# Fitting an antibody to a charged loop on a DUF6233 protein

A loop that sets a tryptophan among aspartates, lysine and arginine poses a mixed chemical problem. A binder must cover a broad aromatic surface while leaving the nearby charges and backbone groups either paired or in water. Such a loop forms much of the site on our target, a DUF6233 domain-containing protein from Streptomyces.

Target sequence: MPPPEWLIERGLDRSSLVAVHTGDCWDPGKRQMPATREQARDAIRQQVPACSKCRPDTRLGLLE

The binder is an antibody Fv, with a heavy chain (HC) and a light chain (LC).

Starting design: VH: QITLKESGPTLVKPTQTLTLTCTFSGFSMSDDGVGVSWIRQPPGKALEWLALINNYDIRENNPSLKSRLTVTKDTSKNQVVLTMTNMDPVDTATYYCARSYGSTAFDYWGQGTLVTVSS VL: DIQMTQSPSSLSTSVGDRVTITCRASQGIINYLAWYQQKPGKAPKLLIYEASSLQSGVASRFSGSGSGTDFTFTISSLQPEDVATYFCQQNLSSSMTFGQGTKLEIK

The two are predicted to dock like this:
């Protein structure tokens, strides 16, 4: 089964969004959910932080 | 209670392939945020990280050793396996497996197994 | 690879003293640094993660601070059971690296 292309880390309430990760992030945090490219882009547009380790903002071609 | 234990040969000859198994309990490789790494420590020397595998089957190898290392997991058996080819006496070390969870600091370690590479 | 350099390499001090160990990264690692304690013949024990967060079950006399390239580990009042080697580890990159260690002894 292929890994997801993107992951979104959720807060303790499992509804708030804490960080966006690439699907190959080696440290994607807790409470991960798989995401599509467009879901990852939308989260960053809504100012969900991009992971500093895997830099999904760079891979998505988005500037802060 | 979270535990990890390394198993495999304690003596290998130069050029042989080492296979080590990490068997753990108290967590699953299907758990969100879980990773398992292999780390070694030559006698009296610094720790050296070797490889990791996480819950999404993402694998990373130490680039200085990358062609020699393979890491795999068997989630149903709670096992992670390291294979290291072309062993040399300089590879003599205690080999550990260690868990990370949520953050990539290693919060639980196995007791370690000394692997001696000698003729 | 990100190189981690610890100072000092060894330290001998008295019970009750404040102990300070430093760790320097060859490039910025934000706060992605952990500190470990290792006693002879034993596996490492995680004390501090993310530079300053105390691991569950670890005594409050242990602390960490710093960000970027310069990090400090402190034992506020040394106890006899703290005799060990201490080392830092960066986890900003997946090629994780460890400091060479600081051997702590009691006079």

Numbering runs sequentially along each chain and follows no antibody scheme. All structures and binding effects here are computed, and none is measured.

At the start, HC L52, LC S94 and LC M96 lie against target W26, and HC N54 hydrogen-bonds to the backbone of target C25. HC Y101 rests on target K30, and LC Y32 on target K53. Each candidate is made from the best design so far, called the parent, and is compared with it.

## The CDR3 loops

The first candidate carries LC N91D, and its predicted affinity is lower than the parent's. In CDR-L3, LC N91 uses its backbone to hydrogen-bond to target K53. Aspartate keeps the shape of asparagine and adds a negative charge, which looks attractive near a lysine but is costly to pull out of water. The candidate has no reliably modelled pose, so the cause remains open.

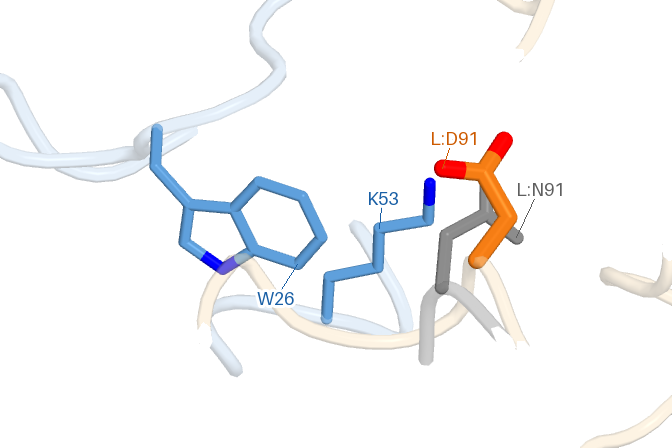
LC N91D is laid onto the parent's pose near target W26 and K53, with the old side chain gray, the new one orange and target residues blue. Only one of the repeated predictions is pictured each time, with dashes for its possible hydrogen bonds; some don't hold up in repeat predictions, and the text doesn't count them.

For HC G102Q, the computed result is rough parity with the parent. This CDR-H3 glycine only grazes target D27, G29 and K30, whereas glutamine lies against K30. The added contact may be offset by the cost of ordering a flexible side chain. The parent keeps glycine.

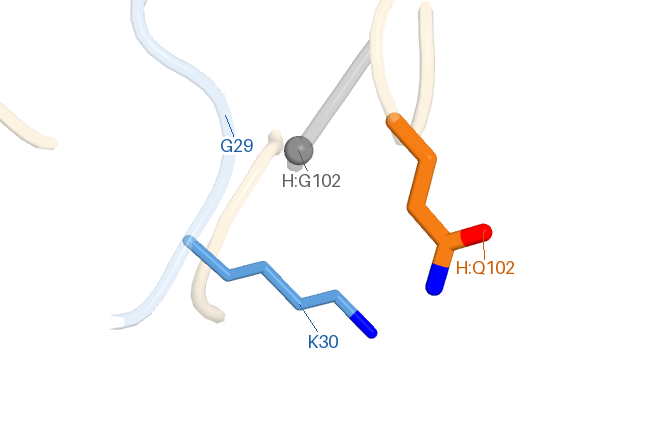
HC G102Q is shown with target G29 and K30.

The binder bearing LC S94P is predicted to hold the target about as well as the parent does. Serine and proline both meet target W26 from CDR-L3, so the stiffer, less polar ring seems to offer no net advantage. Serine stays.

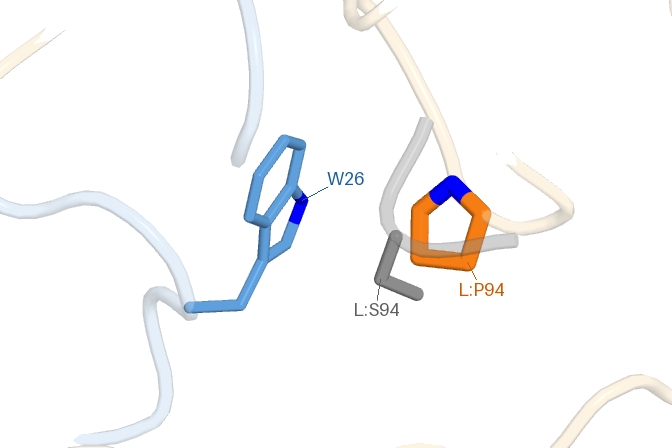
LC S94P is shown beside target W26.

Under LC M96F, modelled binding is impaired. The CDR-L3 methionine sits against target W26, while the phenylalanine candidate cannot be placed with confidence. A flexible methionine may adapt to the indole where a rigid ring cannot, but without a pose this is conjecture. The starting design remains the parent.

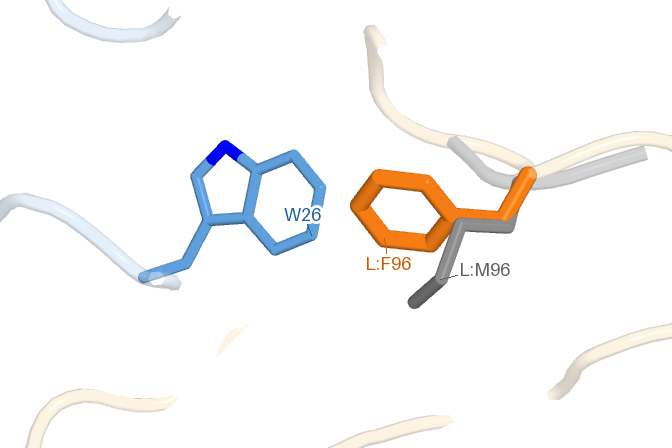
LC M96F is laid onto the parent's pose beside target W26.

## CDR-H1 and CDR-H2 along the tryptophan loop

With HC G35I on the binder, predicted affinity rises greatly. Glycine at this CDR-H1 position makes no consistent contact, but isoleucine reaches target W26 and D27. Its neighbours gain too: HC N54 adds a hydrogen bond to the backbone of target W26, and HC I58 now lies against that residue. The likely reading is that isoleucine fills a gap beside the indole and helps seat the loop. This candidate becomes the parent.

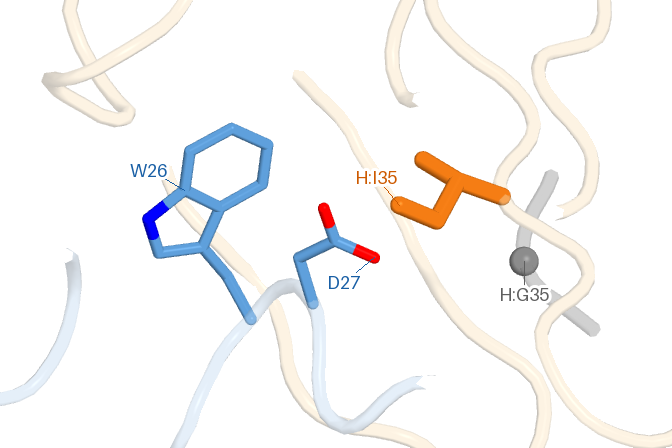
HC G35I is shown with target W26 and D27.

For HC Y56T, the prediction is a large loss of binding. The CDR-H2 tyrosine spans target L7, P28 and Q32, a partly nonpolar patch, and with threonine no dependable pose emerges. Threonine is short, polar and branched next to the backbone, so it may cover the patch poorly or disturb the CDR's shape. The change is dropped.

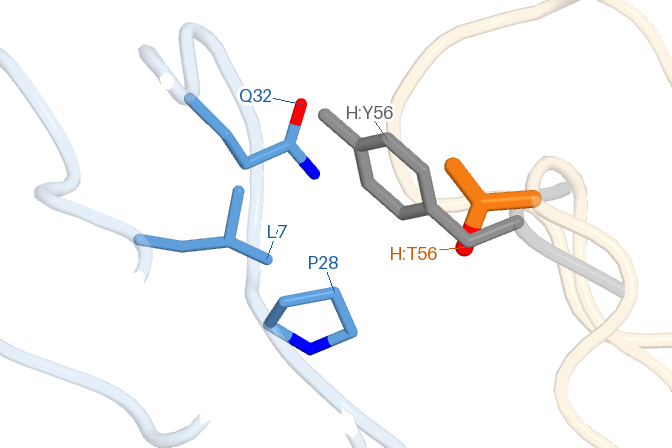
HC Y56T is laid onto the parent's pose near target L7, P28 and Q32.

The binder bearing HC E60R is expected to bind better than the parent. Glutamate at this CDR-H2 position only brushes target W26, whereas arginine hydrogen-bonds to the backbone of target D24. Arginine is longer and can donate to a carbonyl, and its positive charge probably suits the nearby aspartate. Elsewhere, HC N55 gains a hydrogen bond to target Q32, and HC Y56 trades target P28 for P4. HC E60R joins HC G35I in the parent.

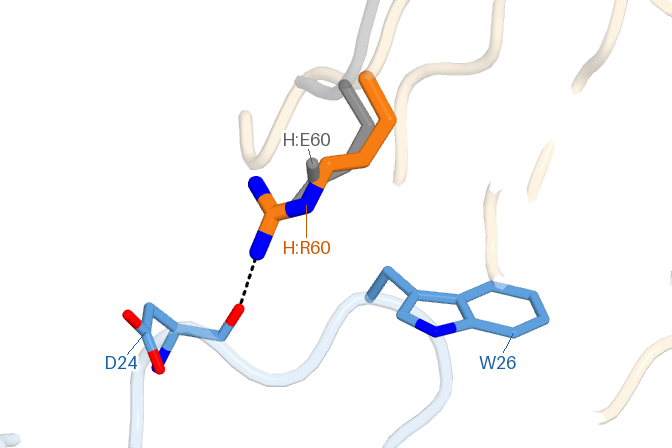
HC E60R is shown with target D24 and W26.

## CDR-L3 beside target S52 and K53

Predicted binding is weakened under LC L92W. Leucine rests on target S52, while tryptophan makes only glancing contact with target W26, S52 and K53. A larger side chain adds packing only if it fits, and this indole apparently cannot settle where leucine does. Leucine stays.

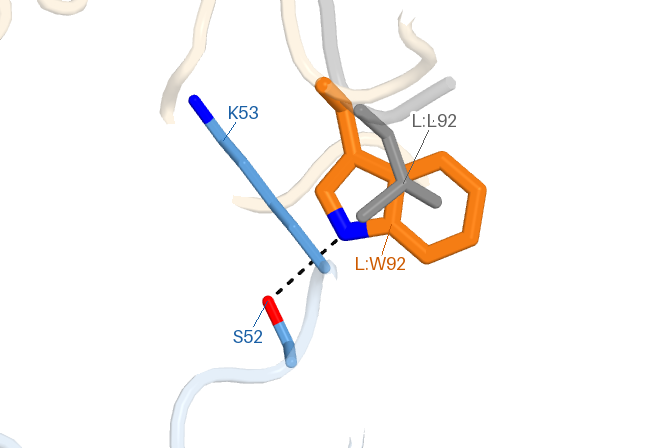
LC L92W is shown with target S52 and K53.

With LC N91H, computed affinity falls below the parent's. The hydrogen bond from this position's backbone to target K53 disappears, and histidine merely skims target W26 and K53. A backbone hydrogen bond between HC G33 and target G29, present in the current parent, is also lost. An effect on the other chain suggests that the ring shifts how the whole Fv sits. The change is not kept.

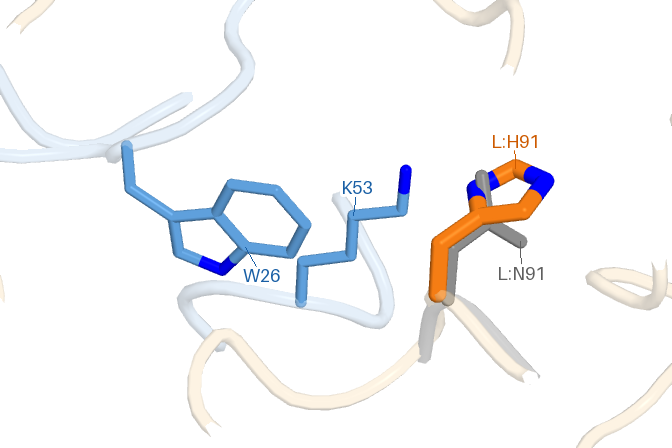
LC N91H is shown with target W26 and K53.

For LC N91E, the modelled result is a loss relative to the parent. Glutamate retains the backbone bond to target K53 but forms no salt bridge with it. HC G33 loses its bond to target G29, and HC D32 gives up its packing and hydrogen bond with target Q32, bonding to the backbone of target R31 instead. Since aspartate, histidine and glutamate all fall short, the position seems to prefer a compact, neutral amide. Asparagine stays.

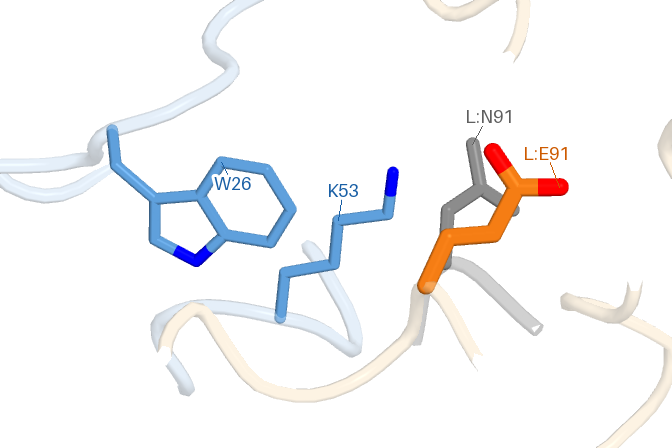
LC N91E is shown with target W26 and K53.

## The heavy chain from target C25 to Q32

The binder bearing HC I35K is predicted to hold the target less well than the parent. Like isoleucine, lysine lies against target W26 and D27, and it adds a salt bridge to D27. However, HC D32 moves from target Q32 to the backbone of R31, and the bond between HC G33 and target G29 breaks. The salt bridge probably fails to repay these disturbances and the cost of burying a charge. Isoleucine is retained.

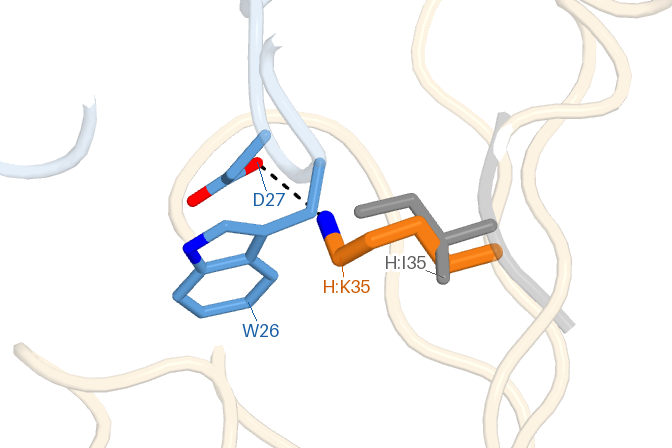
HC I35K is shown with target W26 and D27.

Under HC Y56L, predicted binding is improved. In this parent, tyrosine covers target P3, P4, L7 and Q32, whereas leucine only lightly touches target L7, G23, P28 and Q32. The contacts do not explain the gain. Unlike threonine, leucine is wholly nonpolar and branches away from the backbone, which may suit the CDR's shape. The change is carried forward.

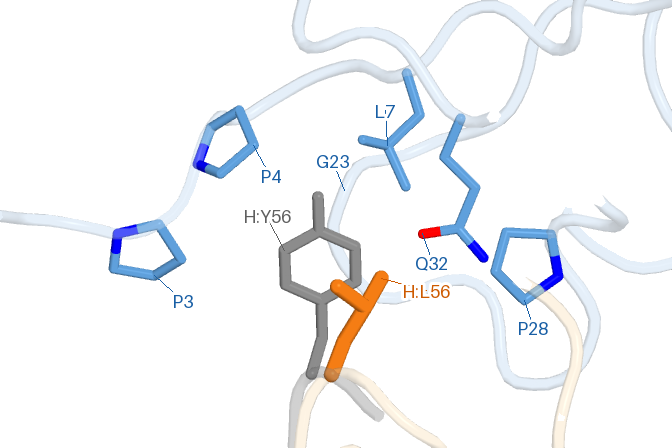
HC Y56L is shown with target P3, P4, L7, G23, P28 and Q32.

With HC N54I, computed affinity drops sharply. This CDR-H2 asparagine hydrogen-bonds to the backbone of target C25 and W26. Isoleucine has no polar group to do so and leans on target P28 instead. HC D32 and HC N55 also lose their hold on target Q32. Nonpolar contact appears to be a poor substitute for an amide that positions the target loop, and asparagine stays.

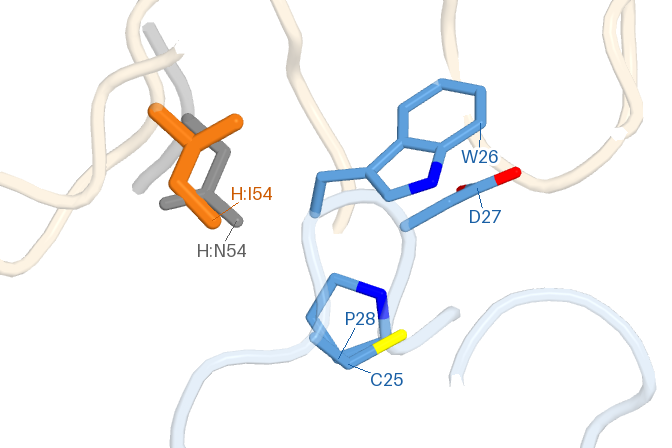
HC N54I is shown with target C25, W26, D27 and P28.

For HC D32T, the predicted result is weaker binding than the parent's. The CDR-H1 aspartate lies against target K30 and Q32 and hydrogen-bonds to the Q32 backbone, while threonine keeps only the K30 contact. The bonds from HC G33 to target G29 and from HC N55 to target Q32 vanish, as does the packing of LC Y32 against target S52. Threonine may lack the reach and geometry of the carboxylate. The parent is unchanged.

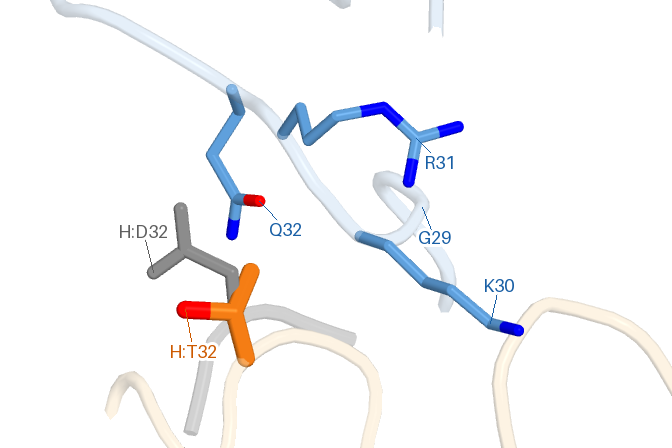
HC D32T is shown with target G29, K30, R31 and Q32.

The binder bearing HC L56P is expected to bind far worse than the parent. Leucine's contacts are already faint, and proline just grazes target P28 and Q32. The clearer losses lie elsewhere, as HC D32 and HC N55 both let go of target Q32. Proline restricts the backbone and removes its NH, so it may distort CDR-H2. Together with threonine, it suggests that this position tolerates crowding near the backbone poorly. Leucine stays.

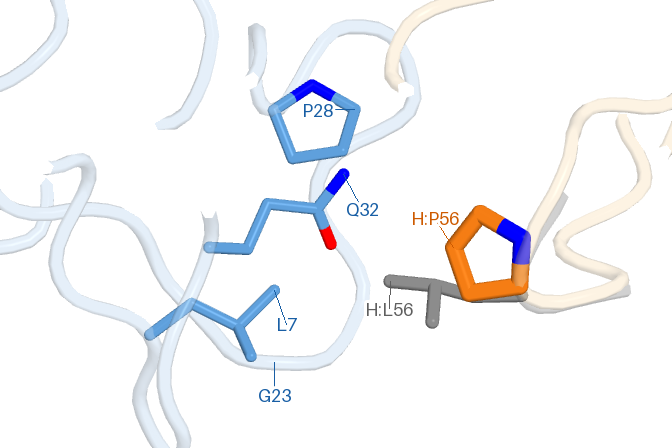
HC L56P is shown with target L7, G23, P28 and Q32.

## The interface as a whole

The best design overall is HC G35I + HC Y56L + HC E60R, with the light chain unchanged. It is predicted to bind far better than the starting design, and its interface is modelled with confidence.

Final design: VH: QITLKESGPTLVKPTQTLTLTCTFSGFSMSDDGVIVSWIRQPPGKALEWLALINNLDIRRNNPSLKSRLTVTKDTSKNQVVLTMTNMDPVDTATYYCARSYGSTAFDYWGQGTLVTVSS VL: DIQMTQSPSSLSTSVGDRVTITCRASQGIINYLAWYQQKPGKAPKLLIYEASSLQSGVASRFSGSGSGTDFTFTISSLQPEDVATYFCQQNLSSSMTFGQGTKLEIK

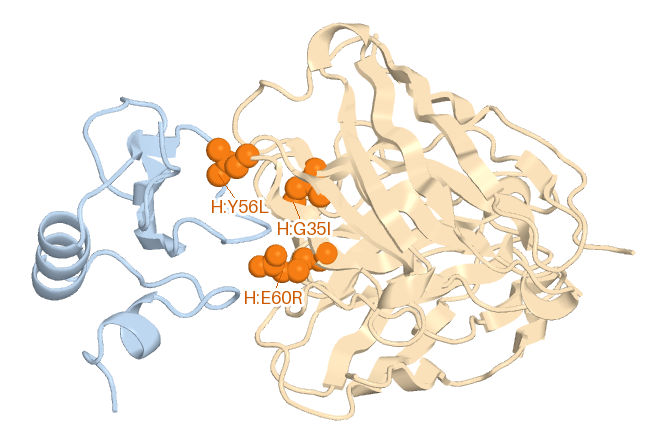
The final complex is shown with the target pale blue, the binder pale orange and the side chains that differ from the start as orange spheres.

The predictions favor a largely aliphatic pocket around target W26, lined by HC I35, HC L52, HC I58, LC S94 and LC M96. Isoleucine at HC 35 does better than either glycine or lysine. LC 96 prefers flexible methionine to phenylalanine, while LC 94 accepts serine or proline.

Around that pocket, they favor polar groups that meet the target's backbone: HC N54 at target C25 and W26, HC R60 at target D24, HC D32 at target Q32, and the backbone of HC G33 at target G29. HC N55 also bonds to target Q32. Beside target S52 and K53, they favor neutral asparagine at LC 91 and leucine at LC 92. At HC 56, leucine is the best residue tried despite its light contact.

The predictions argue against threonine or proline at HC 56, bulky rings at LC 91, 92 and 96, and trading the HC N54 amide for a hydrocarbon. They also warn against adding a charge merely because an opposite one is near, as at LC 91 and HC 35. In these models, a new contact is most useful when it leaves the hydrogen bonds along the target loop intact.